# Changing a nanobody against a RelE/ParE family toxin

The target is a type II toxin-antitoxin system RelE/ParE family toxin from Bacteroidota: MAKEIIWSKRALKDRFQILEYWINRNQSSSFSKKLDLIFLQKIKLLSLYPHIGKKTNFDSIRIKVVNNYLIFYEISETHIYILSIKDGRQNPMEFKNI

The starting nanobody, numbered sequentially along its chain: EVQLVESGGGLVQAGGSLRLSCAASGSTLSDNPNRWYRQAPGKQRELVASISFSGSTKYVDSVKGRFTISRDNAENTLYLQMNSLKPEDTAVYYCWDLEAYISSDNYWGQGTQVTVSS

Predicted structure:
């Protein structure tokens, strides 16, 4: 069965800050709406395919790349925990080795 | 600035107990997975125990039943209770927090030395 998705308080904060950033920059919600749909679609896939994200040096923690954002998530037996979303351009590839 | 400060190590006889503490500032431990690692001389740093975002715990086989990881969210502090200590537990112990690590470019604290004499 699909694992349940749980959002950390930090990841929700990251998600909404990213969406607000694009609303303010573009003076429009259009891109943020599209980006959020992509986030949710790709995160939903993790419930079915938990291991499709990039491995890290820390067992059970993986990174799913979405539109240059790095979604850090943790896999448990029954859940996927969405832990953080970082801008991959401001957070270089060395973070992939966490 | 994120800081993790380990304490509580020391010299103890085999069979003894120690409680390690990790005080965090600049990050909120309960928002992230947290872990204890250890590094013996000449060896790579290895996982000892982890506590997930939701509070689920896991342990490496060599410490199961002897060590307990816990987190005090109000004090923003991670603990490792170590019982029935063995000489092979001798190492520098490091706490780890995901946000500290990714925010501070592979952050590790100074650790706390645990030495178990036979």
């Amino acid at each position: 069965m699909a694992k349940e998705i749980i959002w950390s308080k930090r990841a929700l904060k990251d998600r909404f800050q990213i969406l607000e950033y694009w609303i303010n920059r573009n003076q429009s919600s259009s891109f943020s709406k599209k980006l959020d749909l992509i986030f949710l679609q790709k995160i939903k896939l993790l419930s079915l395919y938990p291991h499709i994200g990039k491995k890290t040096n820390f067992d059970s923690i993986r990174i799913k790349v979405v539109n240059n954002y790095l979604i850090f998530y943790e896999i448990s037996e029954t859940h996927i925990y969405i832990l953080s979303i970082k801008d991959g351009r401001q957070n270089p590839m060395e973070f992939k080795n966490i | 600035e994120v800081q993790l400060v380990e304490s509580g190590g020391g010299l103890v006889q085999a069979g003894g107990s120690l409680r390690l503490s990790c005080a965090a500032s600049g990050s909120t431990l309960s928002d992230n997975p947290n872990r204890w690692y250890r590094q013996a001389p000449g060896k790579q740093r290895e996982l000892v125990a982890s506590i997930s975002f939701s509070g689920s715990t896991k342990y490496v086989d060599s410490v199961k039943g002897r060590f307990t990881i816990s987190r005090d969210n109000a004090e923003n502090t991670l603990y490792l209770q170590m019982n029935s200590l063995k000489p092979e537990d001798t190492a520098v112990y490091y706490c780890w927090d995901l946000e500290a690590y990714i925010s501070s470019d592979n952050y590790w604290g100074q650790g706390t030395q645990v030495t178990v004499s036979s």

All structures and binding changes described here are a model's predictions, not experimental observations.

## Step 1: K58Y, Y101F, S103R

The binder takes K58Y in CDR2, with Y101F and S103R in CDR3. The starting design has no reliable placement on the target, so the old residues have no known partners. Predicted binding is weaker. The variant cannot be placed either, leaving no contacts to explain the result, and the start remains the baseline.

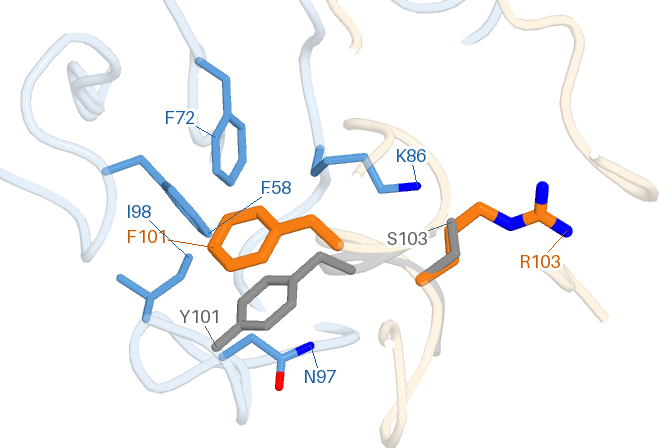
Y101F and S103R near target F58, F72 and K86, with old side chains gray, new ones orange and target residues blue. Only one of the repeated predictions is pictured each time, with dashes for its possible hydrogen bonds; some don't hold up in repeat predictions, and the text doesn't count them.

## Step 2: Y101W

The same CDR3 tyrosine, still without defined contacts, becomes tryptophan. Predicted binding is much stronger, and this is the new baseline. The nanobody now settles onto the target, with W101 against target T56, F58, I61 and F72. The larger indole ring probably covers this mostly hydrophobic patch better than tyrosine can.

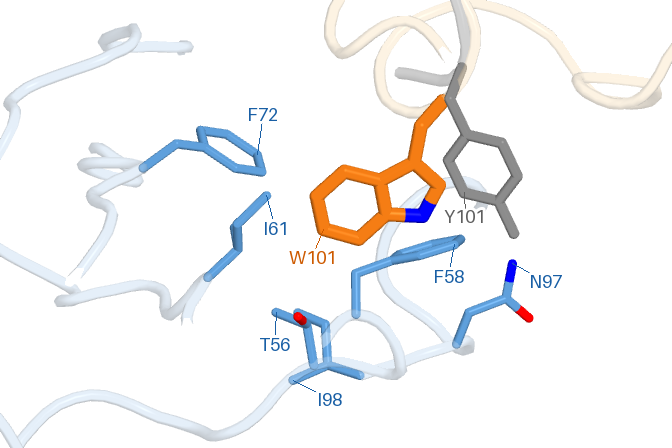
Y101W with target T56, F58, I61 and F72.

## Step 3: F53Y, W101R, S103K

In CDR2, F53 rests against target I6, W7, S8, Y81 and L83. W101 occupies its hydrophobic patch, while S103 has no lasting partner. Replacing them with tyrosine, arginine and lysine is strongly disfavored by the calculation, and the complex loses its defined arrangement. A charge in place of W101 is a plausible cause, though the changes are not tested separately.

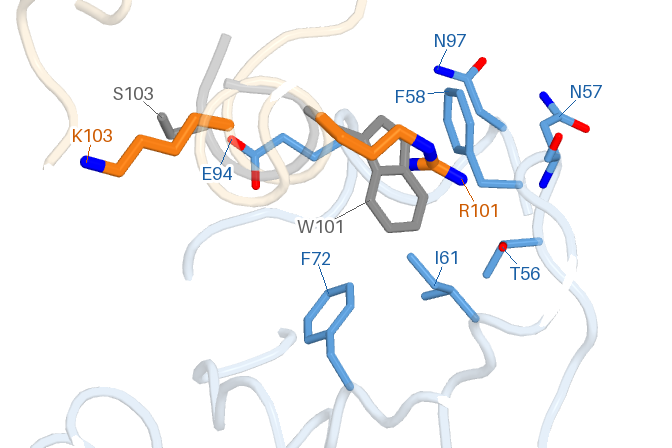
W101R and S103K laid onto the earlier pose, near target T56, F58, I61 and F72.

## Step 4: N32V, F53N, W96E

N32 in CDR1 hydrogen bonds to target R10, F53 covers the patch around target I6 and L83, and W96 in CDR3 contacts target F58 and I61. With valine, asparagine and glutamate in their places, predicted binding is much weaker. Again no dependable placement emerges. Making both aromatic residues polar likely sacrifices hydrophobic burial, but no single change can be blamed.

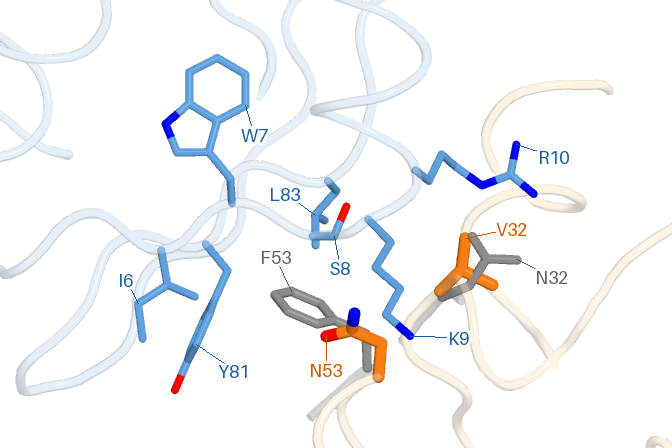
F53N and N32V laid onto the earlier pose, near target I6, W7, R10, Y81 and L83.

## Step 5: N32S

N32, the hydrogen-bond partner of target R10, shortens to serine. The calculation favors this, and it joins the baseline. S32 only grazes R10, but the binder's S27 and the backbone of T28 and D31 now hydrogen bond to that arginine. The smaller residue may let CDR1 fit around R10, apparently outweighing binder R35's loss of contact with target S60, I61 and E74.

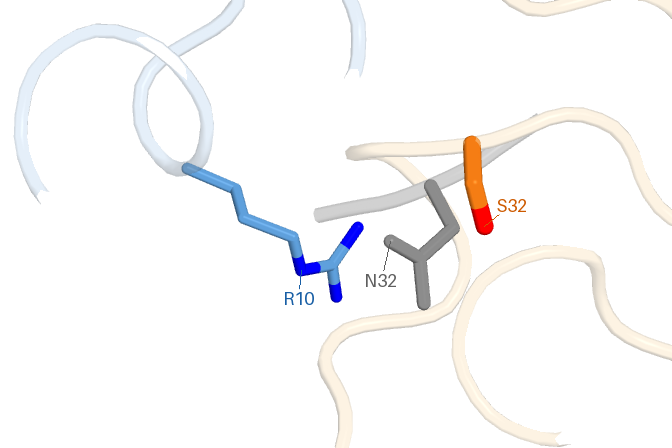
N32S beside target R10.

## Step 6: T28D, W101Y

T28 binds target R10 through its backbone, and W101 now lies against target F58, M93, K96 and I98. Aspartate replaces the first and tyrosine the second. Predicted binding is far weaker, so neither stays. D28 forms a salt bridge with target K9, but the binder's hydrogen bonds to R10 rearrange, and Y101 loses M93. Step 2 suggests that the smaller ring is costly, although T28D could contribute.

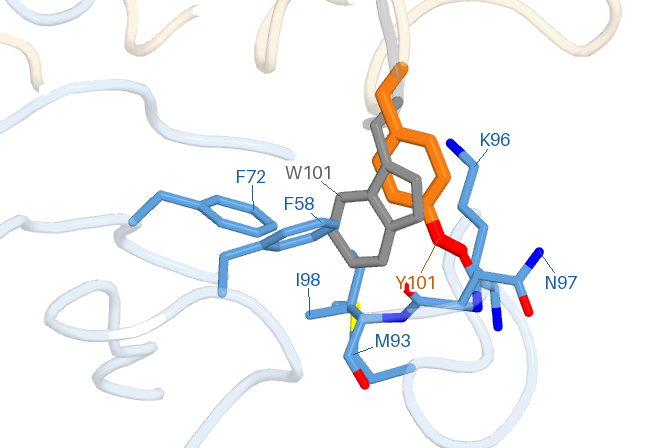
W101Y among target F58, M93, K96 and I98.

## Step 7: P33T, E99Q, S103N

P33 in CDR1 touches target I61 and L83. E99 in CDR3 forms salt bridges with target R10 and K86 and a hydrogen bond with S84, while S103 has no regular contact. Threonine, glutamine and asparagine take over, predicted binding is stronger, and all are carried forward.

T33 hydrogen bonds to target E74, Q99 to target R10 and the L83 backbone, and N103 brushes target R10 and K86. Binder D31 now bonds to the backbone of target K9 and R10, as CDR1's earlier bonds to R10 disappear. Well-placed neutral groups seem able to make up for salt bridges here, though the credit belongs to the combination.

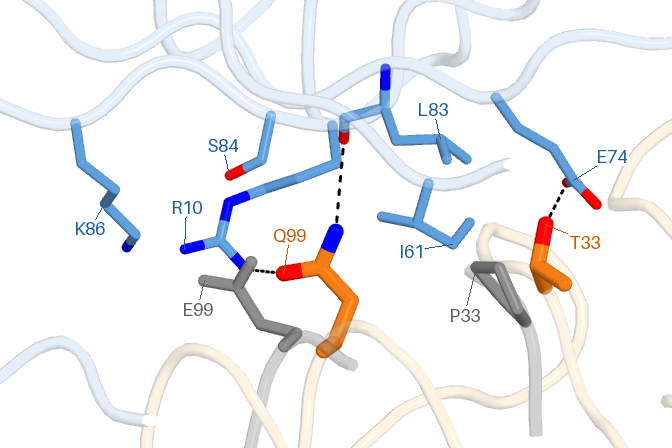
E99Q and P33T with target R10, E74, L83, S84 and K86.

## Step 8: W96Y

The binder's W96, which leans on target F58, becomes tyrosine. This is heavily disfavored by the calculation. Y96 still reaches F58, but binder T33 loses its packing with target E74, and binder R35 its bond to the target D59 backbone. Tryptophan's bulk may help hold neighboring residues in position.

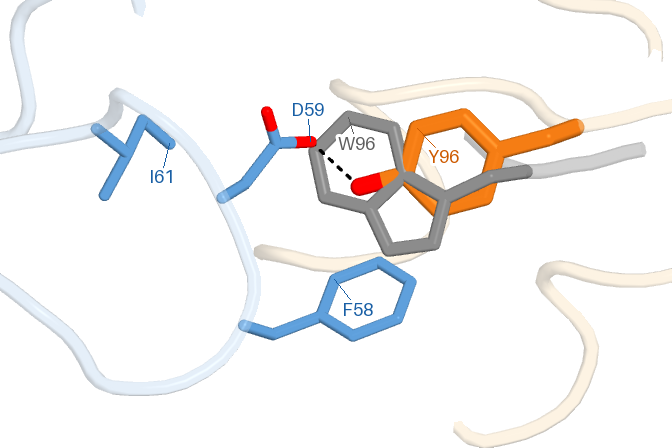
W96Y near target F58, D59 and I61.

## Step 9: W96M

Flexible, nonpolar methionine now replaces W96 beside target F58. Predicted binding is again much weaker, and tryptophan stays. M96 keeps the F58 contact, yet binder T33 and R35 suffer the same losses as with tyrosine. Neither a smaller ring nor a hydrophobic chain suffices, suggesting that the indole's size and shape matter.

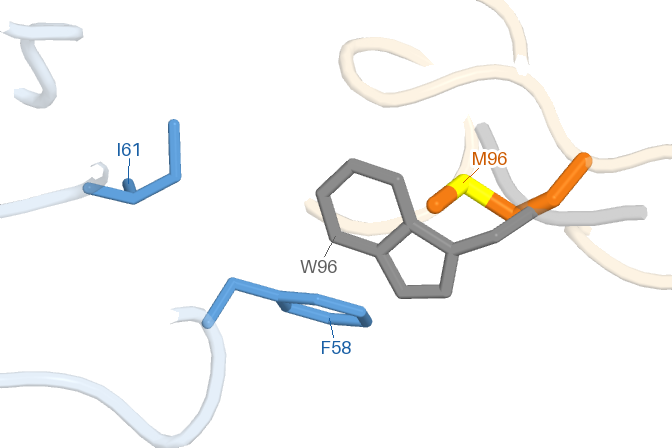
W96M near target F58 and I61.

## Step 10: S56A

Alanine removes the hydroxyl through which the binder's S56, in CDR2, bonds to target Y81. Predicted binding is essentially unchanged, and the baseline keeps serine. A56 makes only glancing contact with Y81. The hydrogen bond probably adds little, as is common where water can supply a substitute.

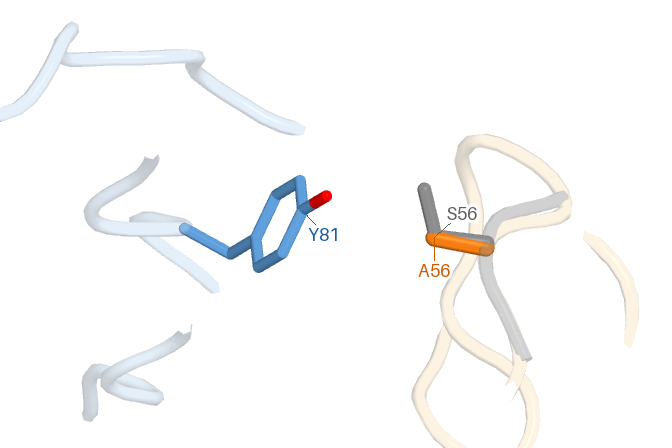
S56A beside target Y81.

## Step 11: L98R

The binder's L98, in CDR3, nestles against target I61 and L83 and is changed to arginine. The calculation strongly disfavors it, and the nanobody can no longer be placed with confidence. Forcing a long, charged side chain against these hydrocarbon groups would likely cost hydration with little compensation.

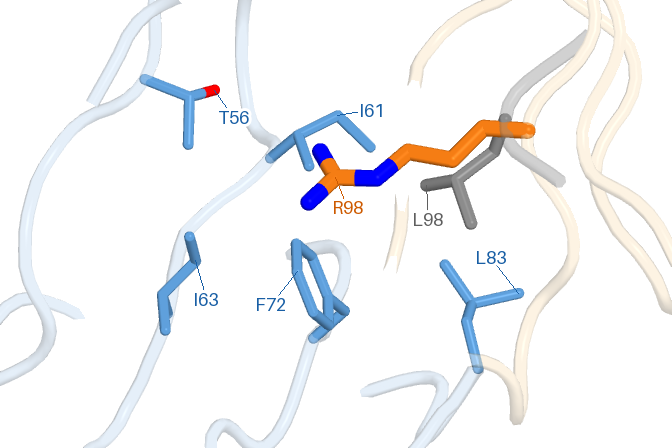
L98R laid onto the earlier pose, among target I61, F72 and L83.

## Step 12: R35F

R35 in CDR1 forms a salt bridge with target E74, bonds to the D59 backbone and lies along I61. With phenylalanine there, predicted binding is far weaker, so arginine remains. F35 touches target F58 instead. A ring can supply neither the charge nor the hydrogen bond, which probably explains much of the loss.

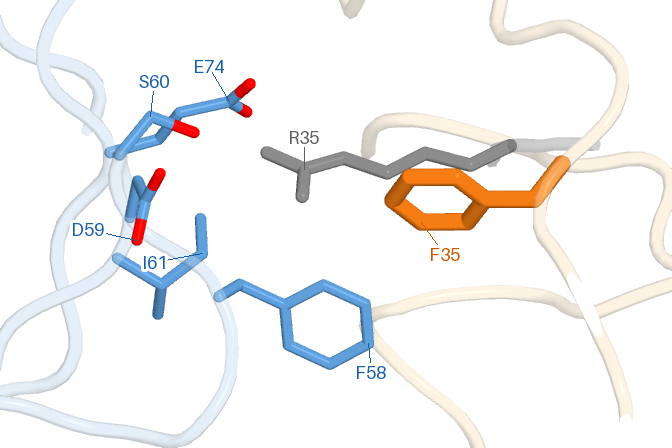
R35F with target F58, D59, I61 and E74.

## Step 13: T28I, S54A

T28 no longer has a consistent target partner, and S54 in CDR2 hydrogen bonds to target Y81. They become isoleucine and alanine. Predicted binding is stronger, and both enter the baseline. I28 stays clear of the target, while A54 sits against Y81. In CDR3, Q99 gains contact with target L83 and I102 with target S84, though Q99's bond to target R10 is lost. A methyl group may suit Y81's ring, but an indirect effect of I28 cannot be excluded.

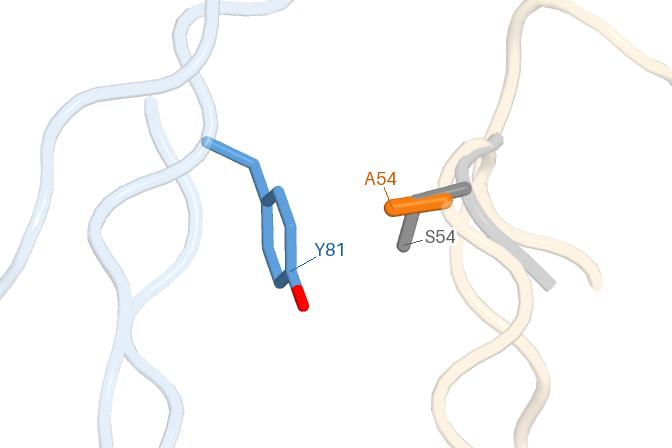
S54A beside target Y81.

## Step 14: D31G, S56N, N103R

D31 touches target S8 and K9 and bonds to the K9 and R10 backbone. S56 skims target Y81, and N103 hydrogen bonds to target R10 and K86. Substituting glycine, asparagine and arginine is sharply disfavored by the calculation.

The nanobody shifts, G31 loses the backbone bonds, and N56 finds no partner. R103 gains a salt bridge with target D14 but sits close to the positive R10. Repulsion and a loosened CDR1 may both contribute.

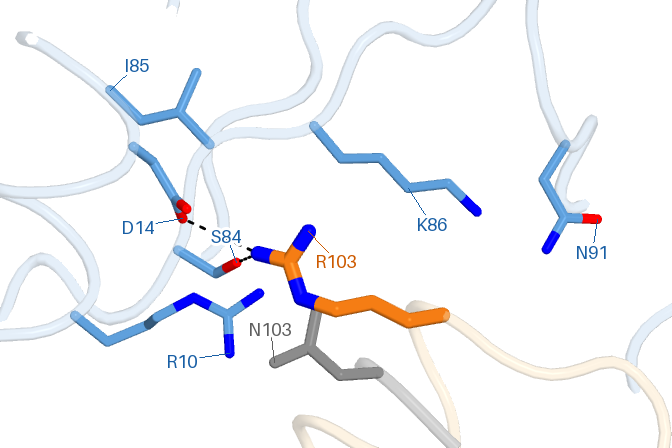
N103R near target R10, D14, S84 and K86.

## Step 15: D31E, N103S, Y107K

D31 holds the target's K9 and R10 backbone, N103 bonds to target R10 and K86, and Y107 in CDR3 rests on target F58. Glutamate, serine and lysine replace them, and predicted binding is much weaker. E31 keeps its charge but only brushes target S8 and R10, suggesting that aspartate's length matters. S103 and K107 also lose their contacts, so the cost cannot be assigned to any one change.

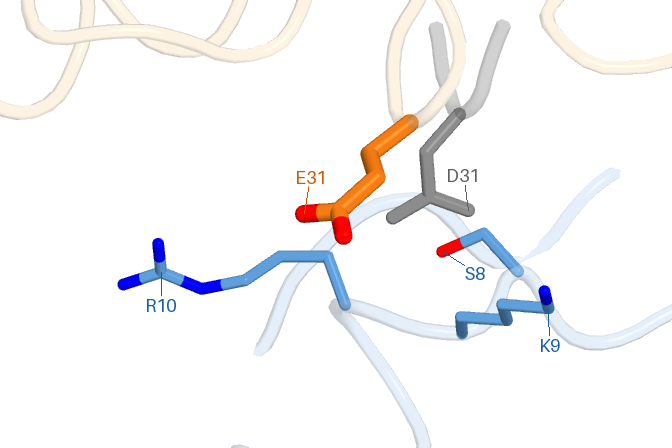
D31E near target S8, K9 and R10.

## Step 16: S50V, S52R

In CDR2, S50 lightly touches target E74 and S52 contacts target Y81. Changing them to valine and arginine leaves predicted binding about the same, and the baseline stands. V50 remains marginal, while R52 lies against Y81 and forms a salt bridge with E74. Binder A54 loses its Y81 contact, so the gain may be offset nearby.

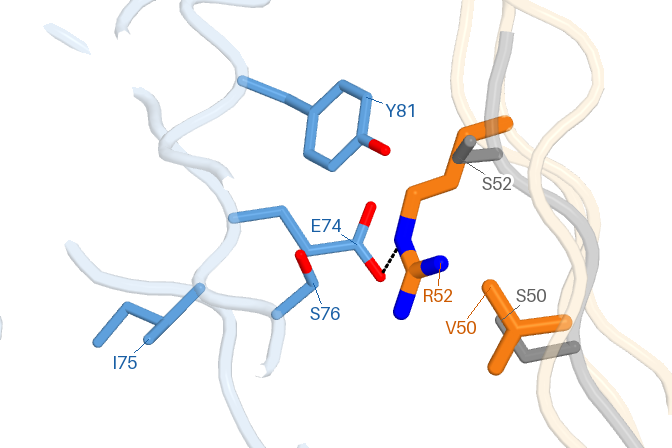
S52R and S50V near target E74 and Y81.

## Step 17: S52L

S52, next to target Y81, becomes leucine. The calculation disfavors this change, and serine is retained. L52 touches target Y81 and E74, while binder R35 loses contact with target I61. Leucine may crowd E74's carboxylate without offering the opposite charge that arginine does.

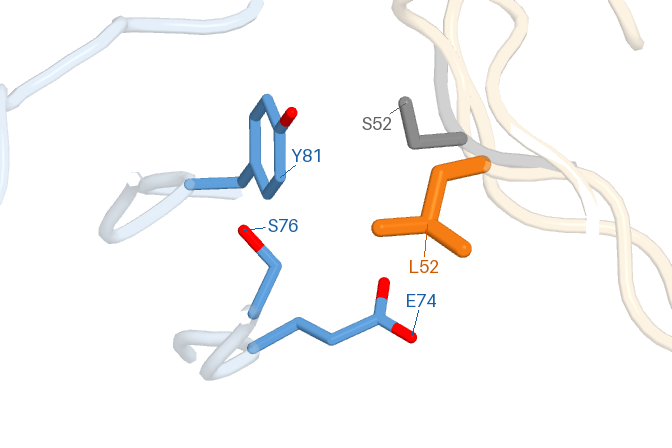
S52L near target E74 and Y81.

## Step 18: Q99L

Q99 lies against target R10 and L83 and hydrogen bonds to S84 and the L83 backbone. Leucine, similar in size, takes its place. Predicted binding is weaker, and glutamine stays. L99 retains only the R10 contact, and binder N103 loses its bond to that arginine. This position seems to need a polar tip.

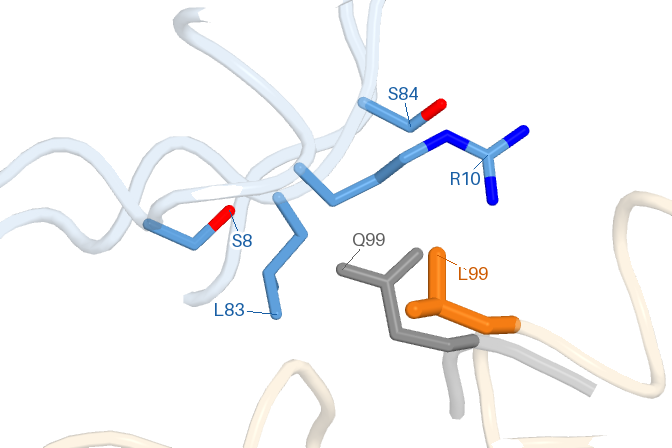
Q99L with target R10, L83 and S84.

## What the target wants from a binder

The best design is the baseline from step 13, carrying T28I, N32S, P33T, S54A, E99Q, Y101W and S103N. Its predicted binding is much stronger than the start's, and its interface is modelled with confidence.

Final sequence: EVQLVESGGGLVQAGGSLRLSCAASGSILSDSTNRWYRQAPGKQRELVASISFAGSTKYVDSVKGRFTISRDNAENTLYLQMNSLKPEDTAVYYCWDLQAWINSDNYWGQGTQVTVSS

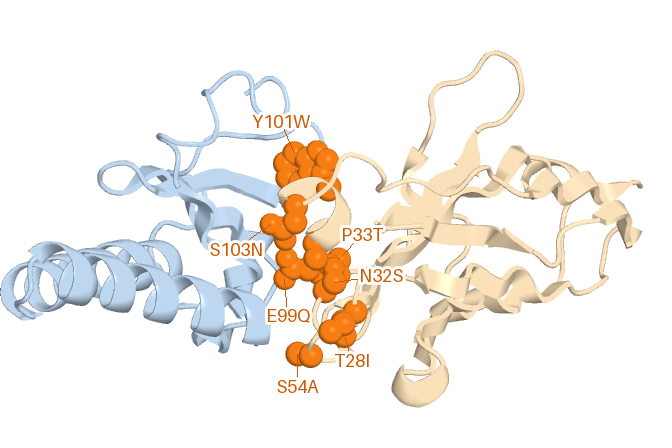
The final complex, with the target pale blue, the binder pale orange and side chains that differ from the start as orange spheres.

The predictions favor large aromatic side chains around target F58. Binder W101 covers F58, T56 and F72 and has the clearest individual benefit. W96 resists replacement by tyrosine or methionine, and Y107 and the framework residues Y37 and W108 also contact F58. Nonpolar residues cover the neighboring strands: L98 on target I61 and L83, F53 on target I6, W7, Y81 and L83, and A54 on target Y81.

Polar partners appear to need the right reach. The favored design uses D31 for the target's K9 and R10 backbone, T33 and R35 for target E74, Q99 for target S84 and the L83 backbone, and N103 for target R10 and K86. A small serine is favored over asparagine at binder position 32, while position 56 tolerates alanine.

The predictions argue against a positive charge at binder position 98, smaller residues at 96 or 101, and nonpolar replacements for R35, S52 or Q99. An added salt bridge is no guarantee of stronger predicted binding, and it is best weighed against the packing and hydrogen bonds lost around it.